# Designing a minibinder against a Sphingomonas heme oxygenase

The starting design is a 63-residue helical minibinder that lies across a mostly helical surface of its target, the biliverdin-producing heme oxygenase from Sphingomonas.

Target sequence: MTPRQALKAATDDVHHLLDTMLSGLTLSNPADYRRFLLIQARVVPPLERALDAFGMADHVPGWAEHRRAGLLQQDLAQLGEPMPAEVRIDPFETLGQALGAAYVLEGSRLGGRILERNVGPEMPTTFLHPKEQKAAWPALVDTIDTGLYADGLEEAKSAARQCFVAFLGVAREAGLQ

Starting design: MEYTFNEVLDIFEEEVPEEKKEIVRGYKQNPEGLTTKQALILARGFQDLDEEDIKEAIKEVKS

In silico complex, binder last:
């Protein structure tokens, strides 16, 4: 089992739960779409900043080009929504922690494309479908598999689970079940 | 149903790198309906184009 496979196995339950909660939103409904984006906006920006502060761009080729927080701000601004209060994300202390968090952020891209199909016409979808970003997933997977093979995998599992728990908590506060 | 199986794979094919698109195309099947939840299960399974993950996800949506 590769480190990436182990990360998936260790987080599949909370990932599934999050997808189930989010699938309860009808994204063709503008109010539900705003709720969806606001949930993302509470977690994604502070998580990306914590990864930047750790220096993730020095570890994963092309990482600097994968920020979606600005895209969230663009989409929400078009919908008349200010950026919401963010959750607290503690600084990452190890590469394992940072890679676990990055795993969660990058692993959502195909899901974003699925959800985009549900969004109504005229709604901004820059966050769900970043048209000018290249895929970082192969580089991230290579870094995870080579960097966590001998050490750091348990920290990555814990950090990835904490990221999903943060999304679940924010979704629950937004009234999702 | 909100999607067909092949519509979901068409989305994945568009997103993956050019040299990987044939892998995605190889999993297309007879049309069947999928909920958003099932499409997200497939998205998790196809994320890194790993054969074991893909087979597991397809098995889950068909069960």
């Amino acid at each position: 089992m590769t480190p990436r496979q182990a990360l998936k196995a260790a987080t599949d339950d909370v990932h599934h739960l999050l997808d189930t909660m989010l699938s309860g939103l009808t994204l063709s409904n503008p109010a539900d779409y705003r709720r969806f984006l606001l949930i993302q906006a509470r977690v994604v920006p502070p998580l990306e900043r914590a990864l930047d502060a750790f220096g993730m761009a020095d570890h994963v080729p092309g990482w600097a080009e994968h920020r979606r927080a600005g895209l969230l701000q663009q989409d929400l601004a078009q919908l008349g929504e200010p950026m919401p209060a963010e959750v607290r994300i503690d600084p990452f202390e190890t590469l394992g922690q940072a890679l676990g968090a990055a795993y969660v952020l990058e692993g959502s891209r195909l899901g974003g494309r699925i959800l985009e199909r549900n969004v109504g016409p005229e709604m901004p979808t820059t966050f769900l479908h970043p048209k000018e970003q290249k895929a970082a997933w192969p580089a991230l997977v290579d870094t995870i598999d080579t960097g966590l093979y001998a050490d750091g995998l348990e920290e990555a599992k814990s950090a990835a689970r904490q990221c999903f728990v943060a999304f679940l908590g924010v979704a629950r506060e937004a009234g999702l079940q | 149903m909100e999607y067909t199986f092949n519509e979901v794979l068409d989305i994945f094919e568009e997103e993956v790198p050019e040299e990987k698109k044939e892998i995605v195309r190889g999993y297309k099947q007879n049309p069947e309906g999928l909920t958003t939840k099932q499409a997200l299960i497939l998205a998790r399974g196809f994320q890194d184009l790993d054969e074991e993950d893909i087979k597991e996800a397809i098995k889950e949506v068909k069960s």

The binder engages mainly through helices 1 and 3. Its Val8, Ile11, Phe12, Ala39, Leu40 and Ala43 cover a hydrophobic patch formed by the target's Leu110, Ile114 and Leu115. At one edge, binder Tyr3 and Thr36 hydrogen-bond to target Asn118, while binder Glu14 and Glu15 pair with target Arg113. On the other side, binder Arg44 forms a salt bridge with target Asp12, and binder Asp48, Asp50 and Asp53 gather around target Arg4.

All structures and effects on binding described here are computed, and none is measured. Each design makes one mutation in the running best and is compared with it.

## The hydrophobic patch and the fold behind it

Val8Arg is predicted to weaken binding. The binder's Val8, in helix 1, rests against target Ile114, and with arginine there the binder has no reliable placement. A long, charged side chain probably suits this nonpolar spot poorly, especially with the target's Arg113 close by.

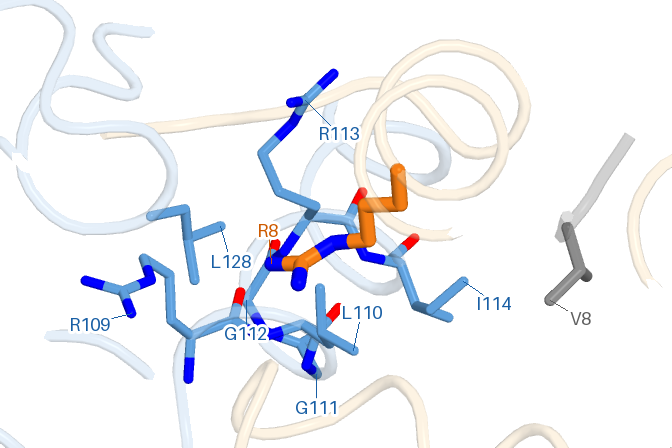
Val8Arg laid onto the earlier design's pose near target Leu110, Arg113 and Ile114, with the old side chain gray, the new one orange and target residues blue. These views use one predicted model apiece and draw its polar contacts as dashes; the discussion ignores those that don't recur across predictions.

Pro17Leu scores far below the running best, which is still the starting design. Binder Pro17 sits in the loop after helix 1 and has no consistent contact with the target, yet the mutant's binding mode becomes uncertain. Proline restricts the backbone, so it may hold a turn that positions the helices.

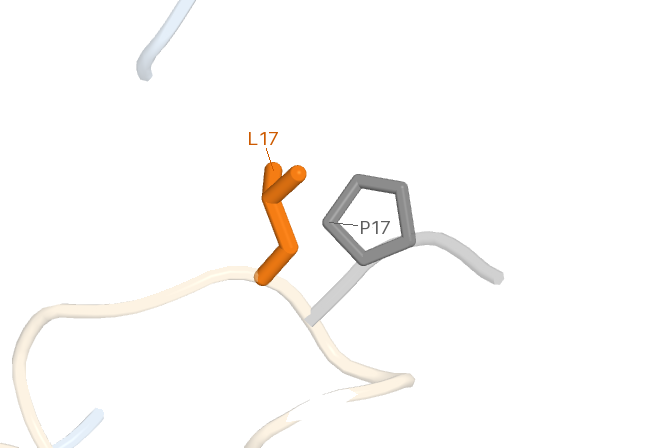
Pro17Leu laid onto the earlier design's pose, with no target residue close enough to draw.

Phe46Glu is expected to reduce affinity sharply. In binder helix 3, Phe46 only grazes target Leu110, and the glutamate design cannot be placed with confidence. So light a contact hardly accounts for the loss. More likely the ring belongs to the binder's hydrophobic core, where a charge would be costly.

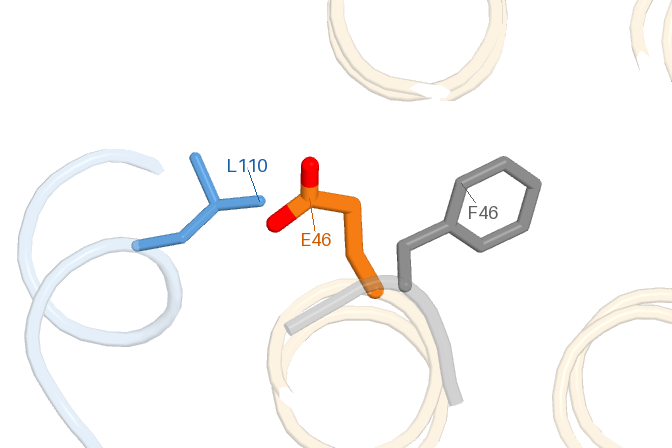
Phe46Glu beside target Leu110.

Ile41Thr leaves predicted binding about the same. Although the position is in binder helix 3, neither residue makes a lasting contact with the target. The smaller, more polar side chain appears to be tolerated, but it is not carried forward.

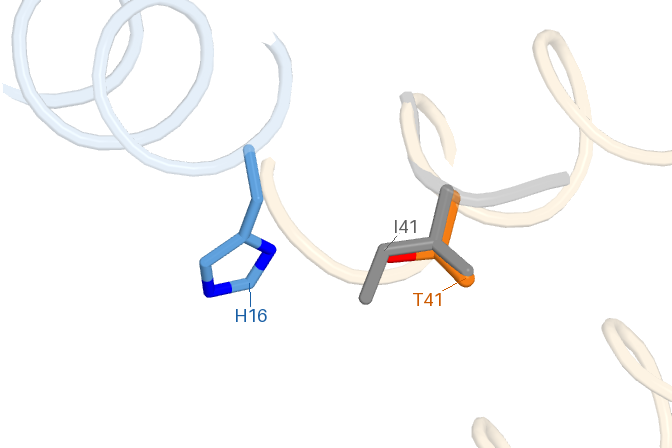
Ile41Thr near target His16.

## The charged rim and the edges of the patch

Asp53Glu is predicted to strengthen binding and becomes the running best. In binder helix 4, Asp53 forms a salt bridge with target Arg4 and lies against target Lys8. Glutamate keeps both interactions, while binder Asp50 loses its own bridge to Arg4. The contacts alone do not explain the gain, though an extra methylene may let the carboxylate meet these basic residues more comfortably.

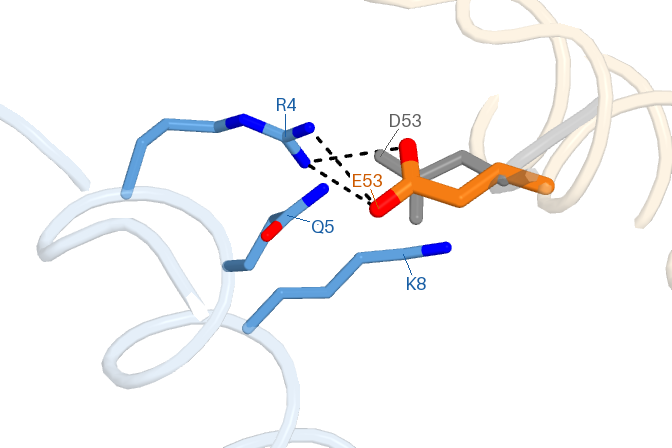
Asp53Glu with target Arg4, Gln5 and Lys8.

With Ile11Val, the design scores level with the running best. In the Glu53 design, Ile11 of binder helix 1 leans on target Arg113, and valine touches Arg113, Ile114 and Arg117. Elsewhere, binder Arg44 gains a backbone hydrogen bond and Glu53 a salt bridge, both with target Lys8. These additions bring no predicted advantage, and isoleucine stays. Either branched, nonpolar residue seems able to fill the site.

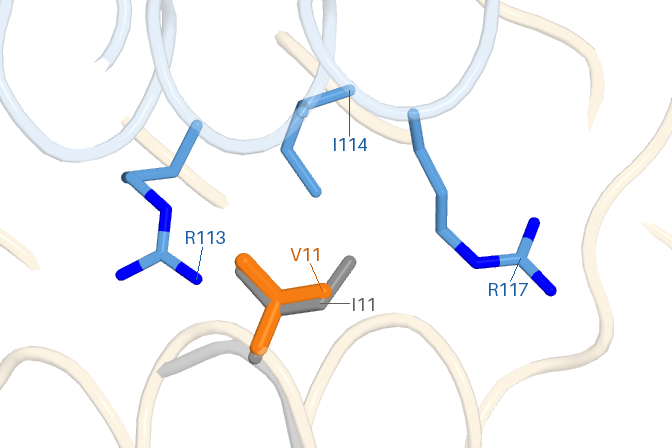
Ile11Val with target Arg113, Ile114 and Arg117.

Arg44Phe is expected to be a much weaker binder. From helix 3, the binder's Arg44 forms salt bridges with target Asp12 and Asp19 and runs alongside His15 and His16. Phenylalanine leaves the complex without a well-defined arrangement. A ring could lie against histidines, but it cannot pair with aspartates, which suggests that the positive charge matters here.

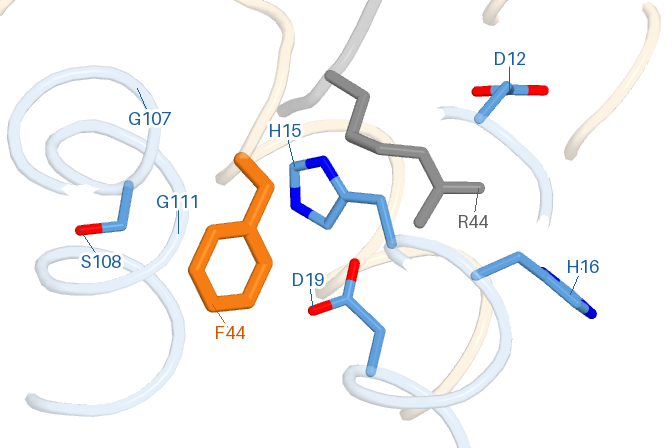
Arg44Phe laid onto the earlier design's pose among target Asp12, His15, His16 and Asp19.

Thr36Val is expected to help, and it joins Glu53 in the running best. Thr36 of binder helix 3 hydrogen-bonds to target Asn118. Valine gives up that bond and touches target Ser23, while the neighboring binder Lys37 gains contact with target Thr20. Because the two residues have nearly the same shape, the benefit may come from replacing a hydroxyl with a methyl at the edge of the hydrophobic patch. A hydrogen bond at an interface is not always worth keeping.

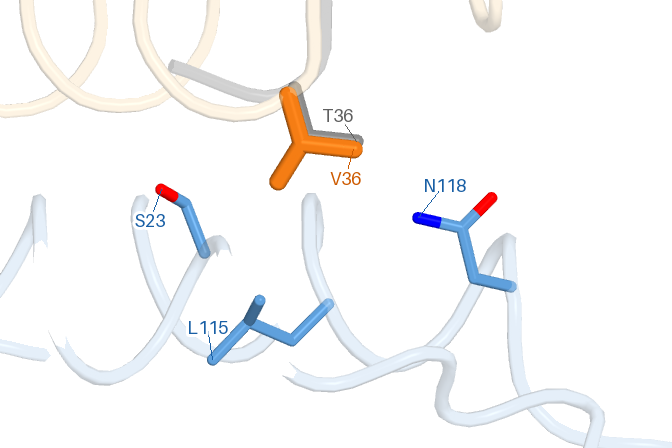
Thr36Val with target Ser23, Leu115 and Asn118.

## Where helices 1 and 3 meet the target

Phe5Tyr scores below the running best. Neither ring at this position in binder helix 1 keeps in contact with the target, but binder Ile11 loses its contact with target Ile114. The added hydroxyl may disturb the binder's own packing and shift the helix, though the contacts leave the cause open.

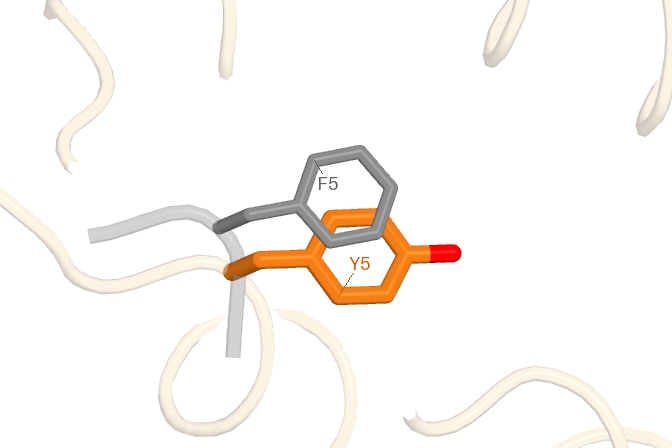
Phe5Tyr, with no target residue close enough to draw.

Gly45Glu is predicted to weaken binding greatly. Gly45, in binder helix 3, has no regular partner on the target, and the glutamate design finds no convincing binding mode. Target Lys8 is nearby, but an opposite charge in the vicinity is no guarantee of a salt bridge. There may simply be too little room for a side chain.

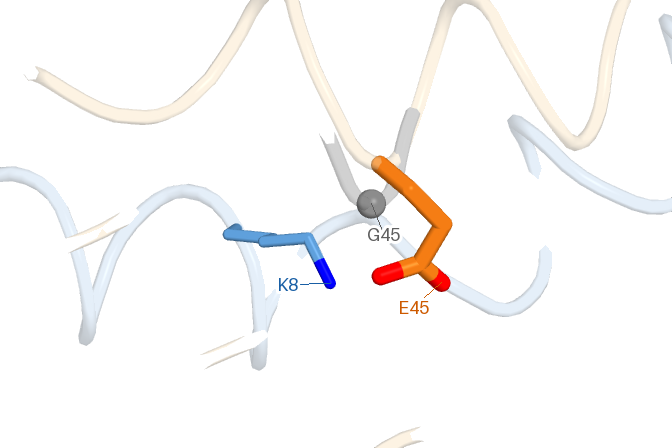
Gly45Glu near target Lys8.

For Ile11Arg, the prediction is a far weaker binder. In the running best, binder Ile11 nestles among target Arg113, Ile114 and Arg117. With arginine, the binder's position becomes uncertain, plausibly because a positive charge now faces target arginines and a nonpolar side chain. Together with the neutral result for valine, this suggests that the site accepts a small change in size but needs nonpolar character.

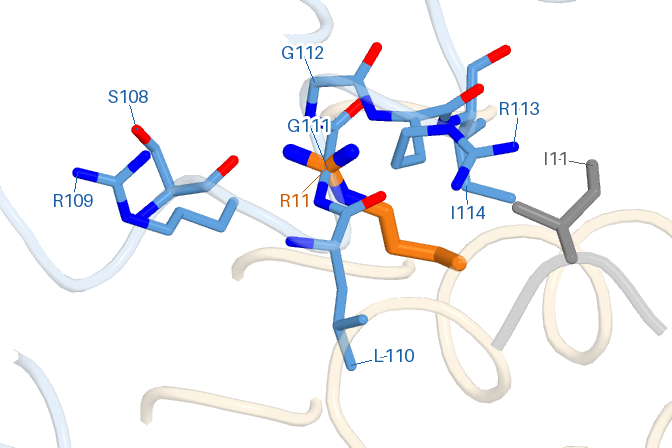
Ile11Arg laid onto the earlier design's pose near target Leu110, Arg113 and Ile114.

Phe12Ala is expected to hurt. The ring of Phe12, in binder helix 1, covers target Leu110 and Ile114, whereas alanine only brushes Leu110. Helix 3 also readjusts: binder Ala43 takes over from Ala39 against target Ile114, Val36 leaves target Ser23, and Arg44 trades its packing against target His16 for a hydrogen bond to His15. These shifts apparently cannot make up for the lost hydrophobic cover.

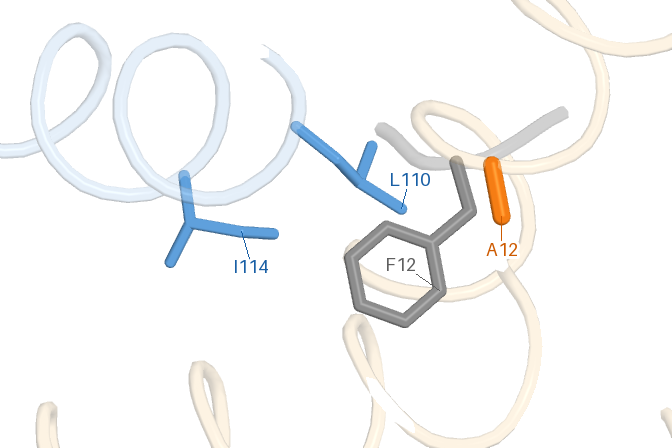
Phe12Ala with target Leu110 and Ile114.

Gly45Ala scores far below the running best. Like glycine, alanine at this binder position makes no persistent target contact, so the contacts offer no explanation. Alanine normally favors a helix, yet both it and glutamate fare badly here. Charge cannot be the common cause, and a tight space or a backbone shape that needs glycine would fit both results.

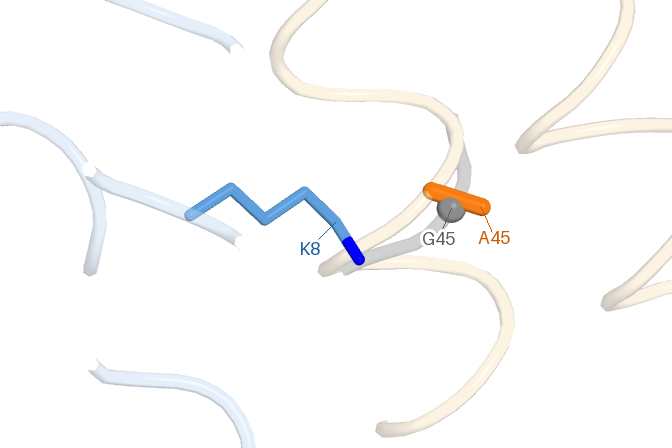
Gly45Ala near target Lys8.

## The binder's loops and the target's arginines

Tyr3Ser is expected to reduce affinity substantially. From the binder's N-terminal loop, Tyr3 lies against target Ile114 and Arg117 and hydrogen-bonds to both Asn118 and the backbone of Ile114. Serine offers only a hydrogen bond to Arg117. It keeps a hydroxyl but lacks the ring, which probably supplies both the packing surface and the reach for tyrosine's hydrogen bonds.

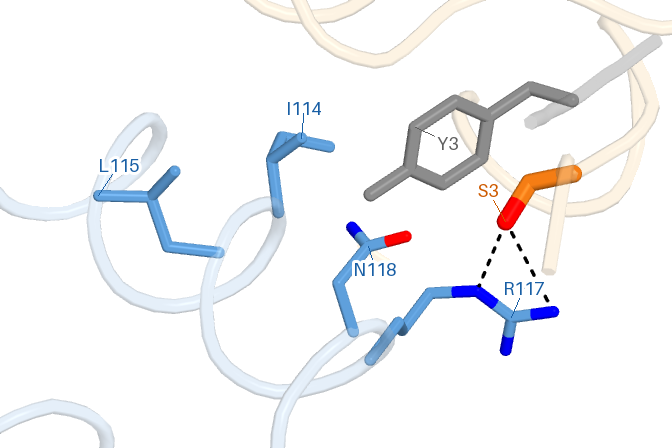
Tyr3Ser with target Ile114, Leu115, Arg117 and Asn118.

Glu14Leu is predicted to weaken binding. Glu14 of binder helix 1 forms a salt bridge with target Arg113, which leucine scarcely reaches. Binder Arg44 also loses a hydrogen bond to target His16. The likely cost is giving up a charge pair for almost no nonpolar contact in return.

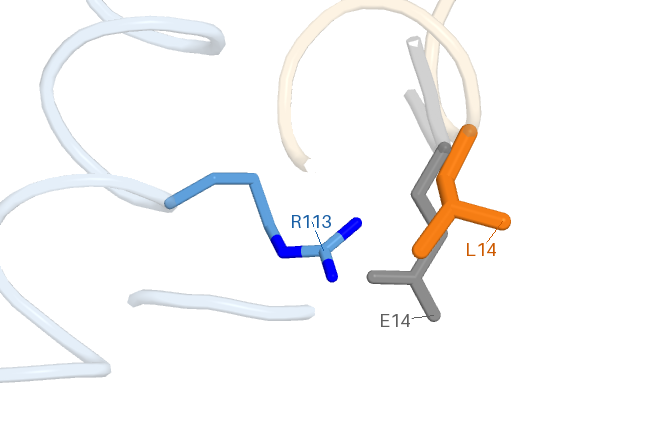
Glu14Leu beside target Arg113.

Pro31Phe scores above the running best and is carried forward with Val36 and Glu53. The position lies in the binder loop before helix 3, and neither residue engages the target steadily. Elsewhere, binder Met1 gains contact with target Asn118, and Val36 loses contact with target Ser23. These changes do not clearly explain the improvement, which may arise indirectly from how the loop settles.

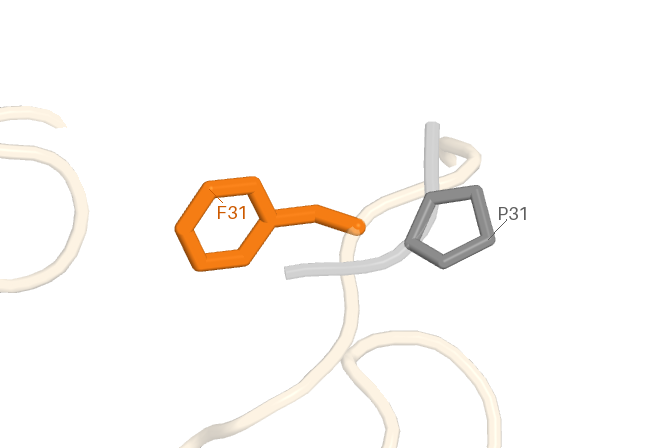
Pro31Phe, with no target residue close enough to draw.

Glu15Leu is expected to be a much weaker binder. In binder helix 1, Glu15 lays its side chain against target Leu110 and Arg113 and forms a salt bridge with that arginine. The leucine design has no dependable placement. Leucine might supply the nonpolar contact, but it cannot answer the charge, so the carboxylate is probably the important feature.

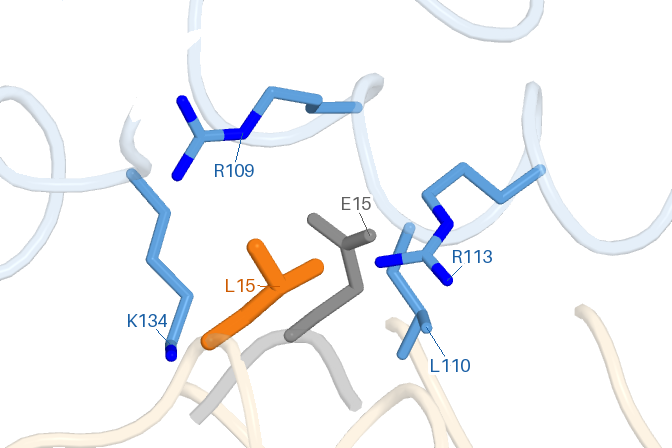
Glu15Leu with target Arg109, Leu110, Arg113 and Lys134.

## What this target wants from a binder

The best design overall is Pro31Phe/Thr36Val/Asp53Glu. It has a confidently modelled interface and is predicted to bind far more strongly than the starting design.

Final design: MEYTFNEVLDIFEEEVPEEKKEIVRGYKQNFEGLTVKQALILARGFQDLDEEEIKEAIKEVKS

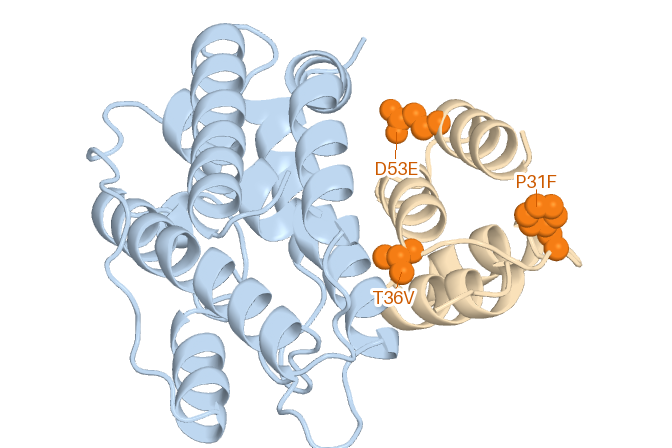
The whole final complex, with the target pale blue, the binder pale orange and the side chains that differ from the start as orange spheres.

The predictions favor nonpolar cover over the target's Leu110 and Ile114. On the binder, that means valine at position 8, isoleucine or valine at 11 and a large ring at 12, with Tyr3 adding packing and hydrogen bonds at the edge. Binder Ala39, Leu40 and Ala43 complete this cover, and Gln47 reaches target Trp137, although none of these is varied here. Valine is preferred to threonine at binder position 36.

Around the patch, the predictions favor complementary charges. Binder Glu14 and Glu15 meet target Arg113, and binder Arg44 faces target Asp12 and the histidines near it. Binder Asp48 pairs with target Arg4, while glutamate, preferred to aspartate at position 53, pairs with both Arg4 and Lys8.

The changes predicted to hurt, and so to avoid, are arginine at binder positions 8 and 11, small residues in place of Tyr3 or Phe12, and hydrophobic replacements for Glu14, Glu15 or Arg44. Binder residues with little or no target contact also matter: the predictions favor keeping Phe5, Pro17, Gly45 and Phe46, and placing phenylalanine at position 31.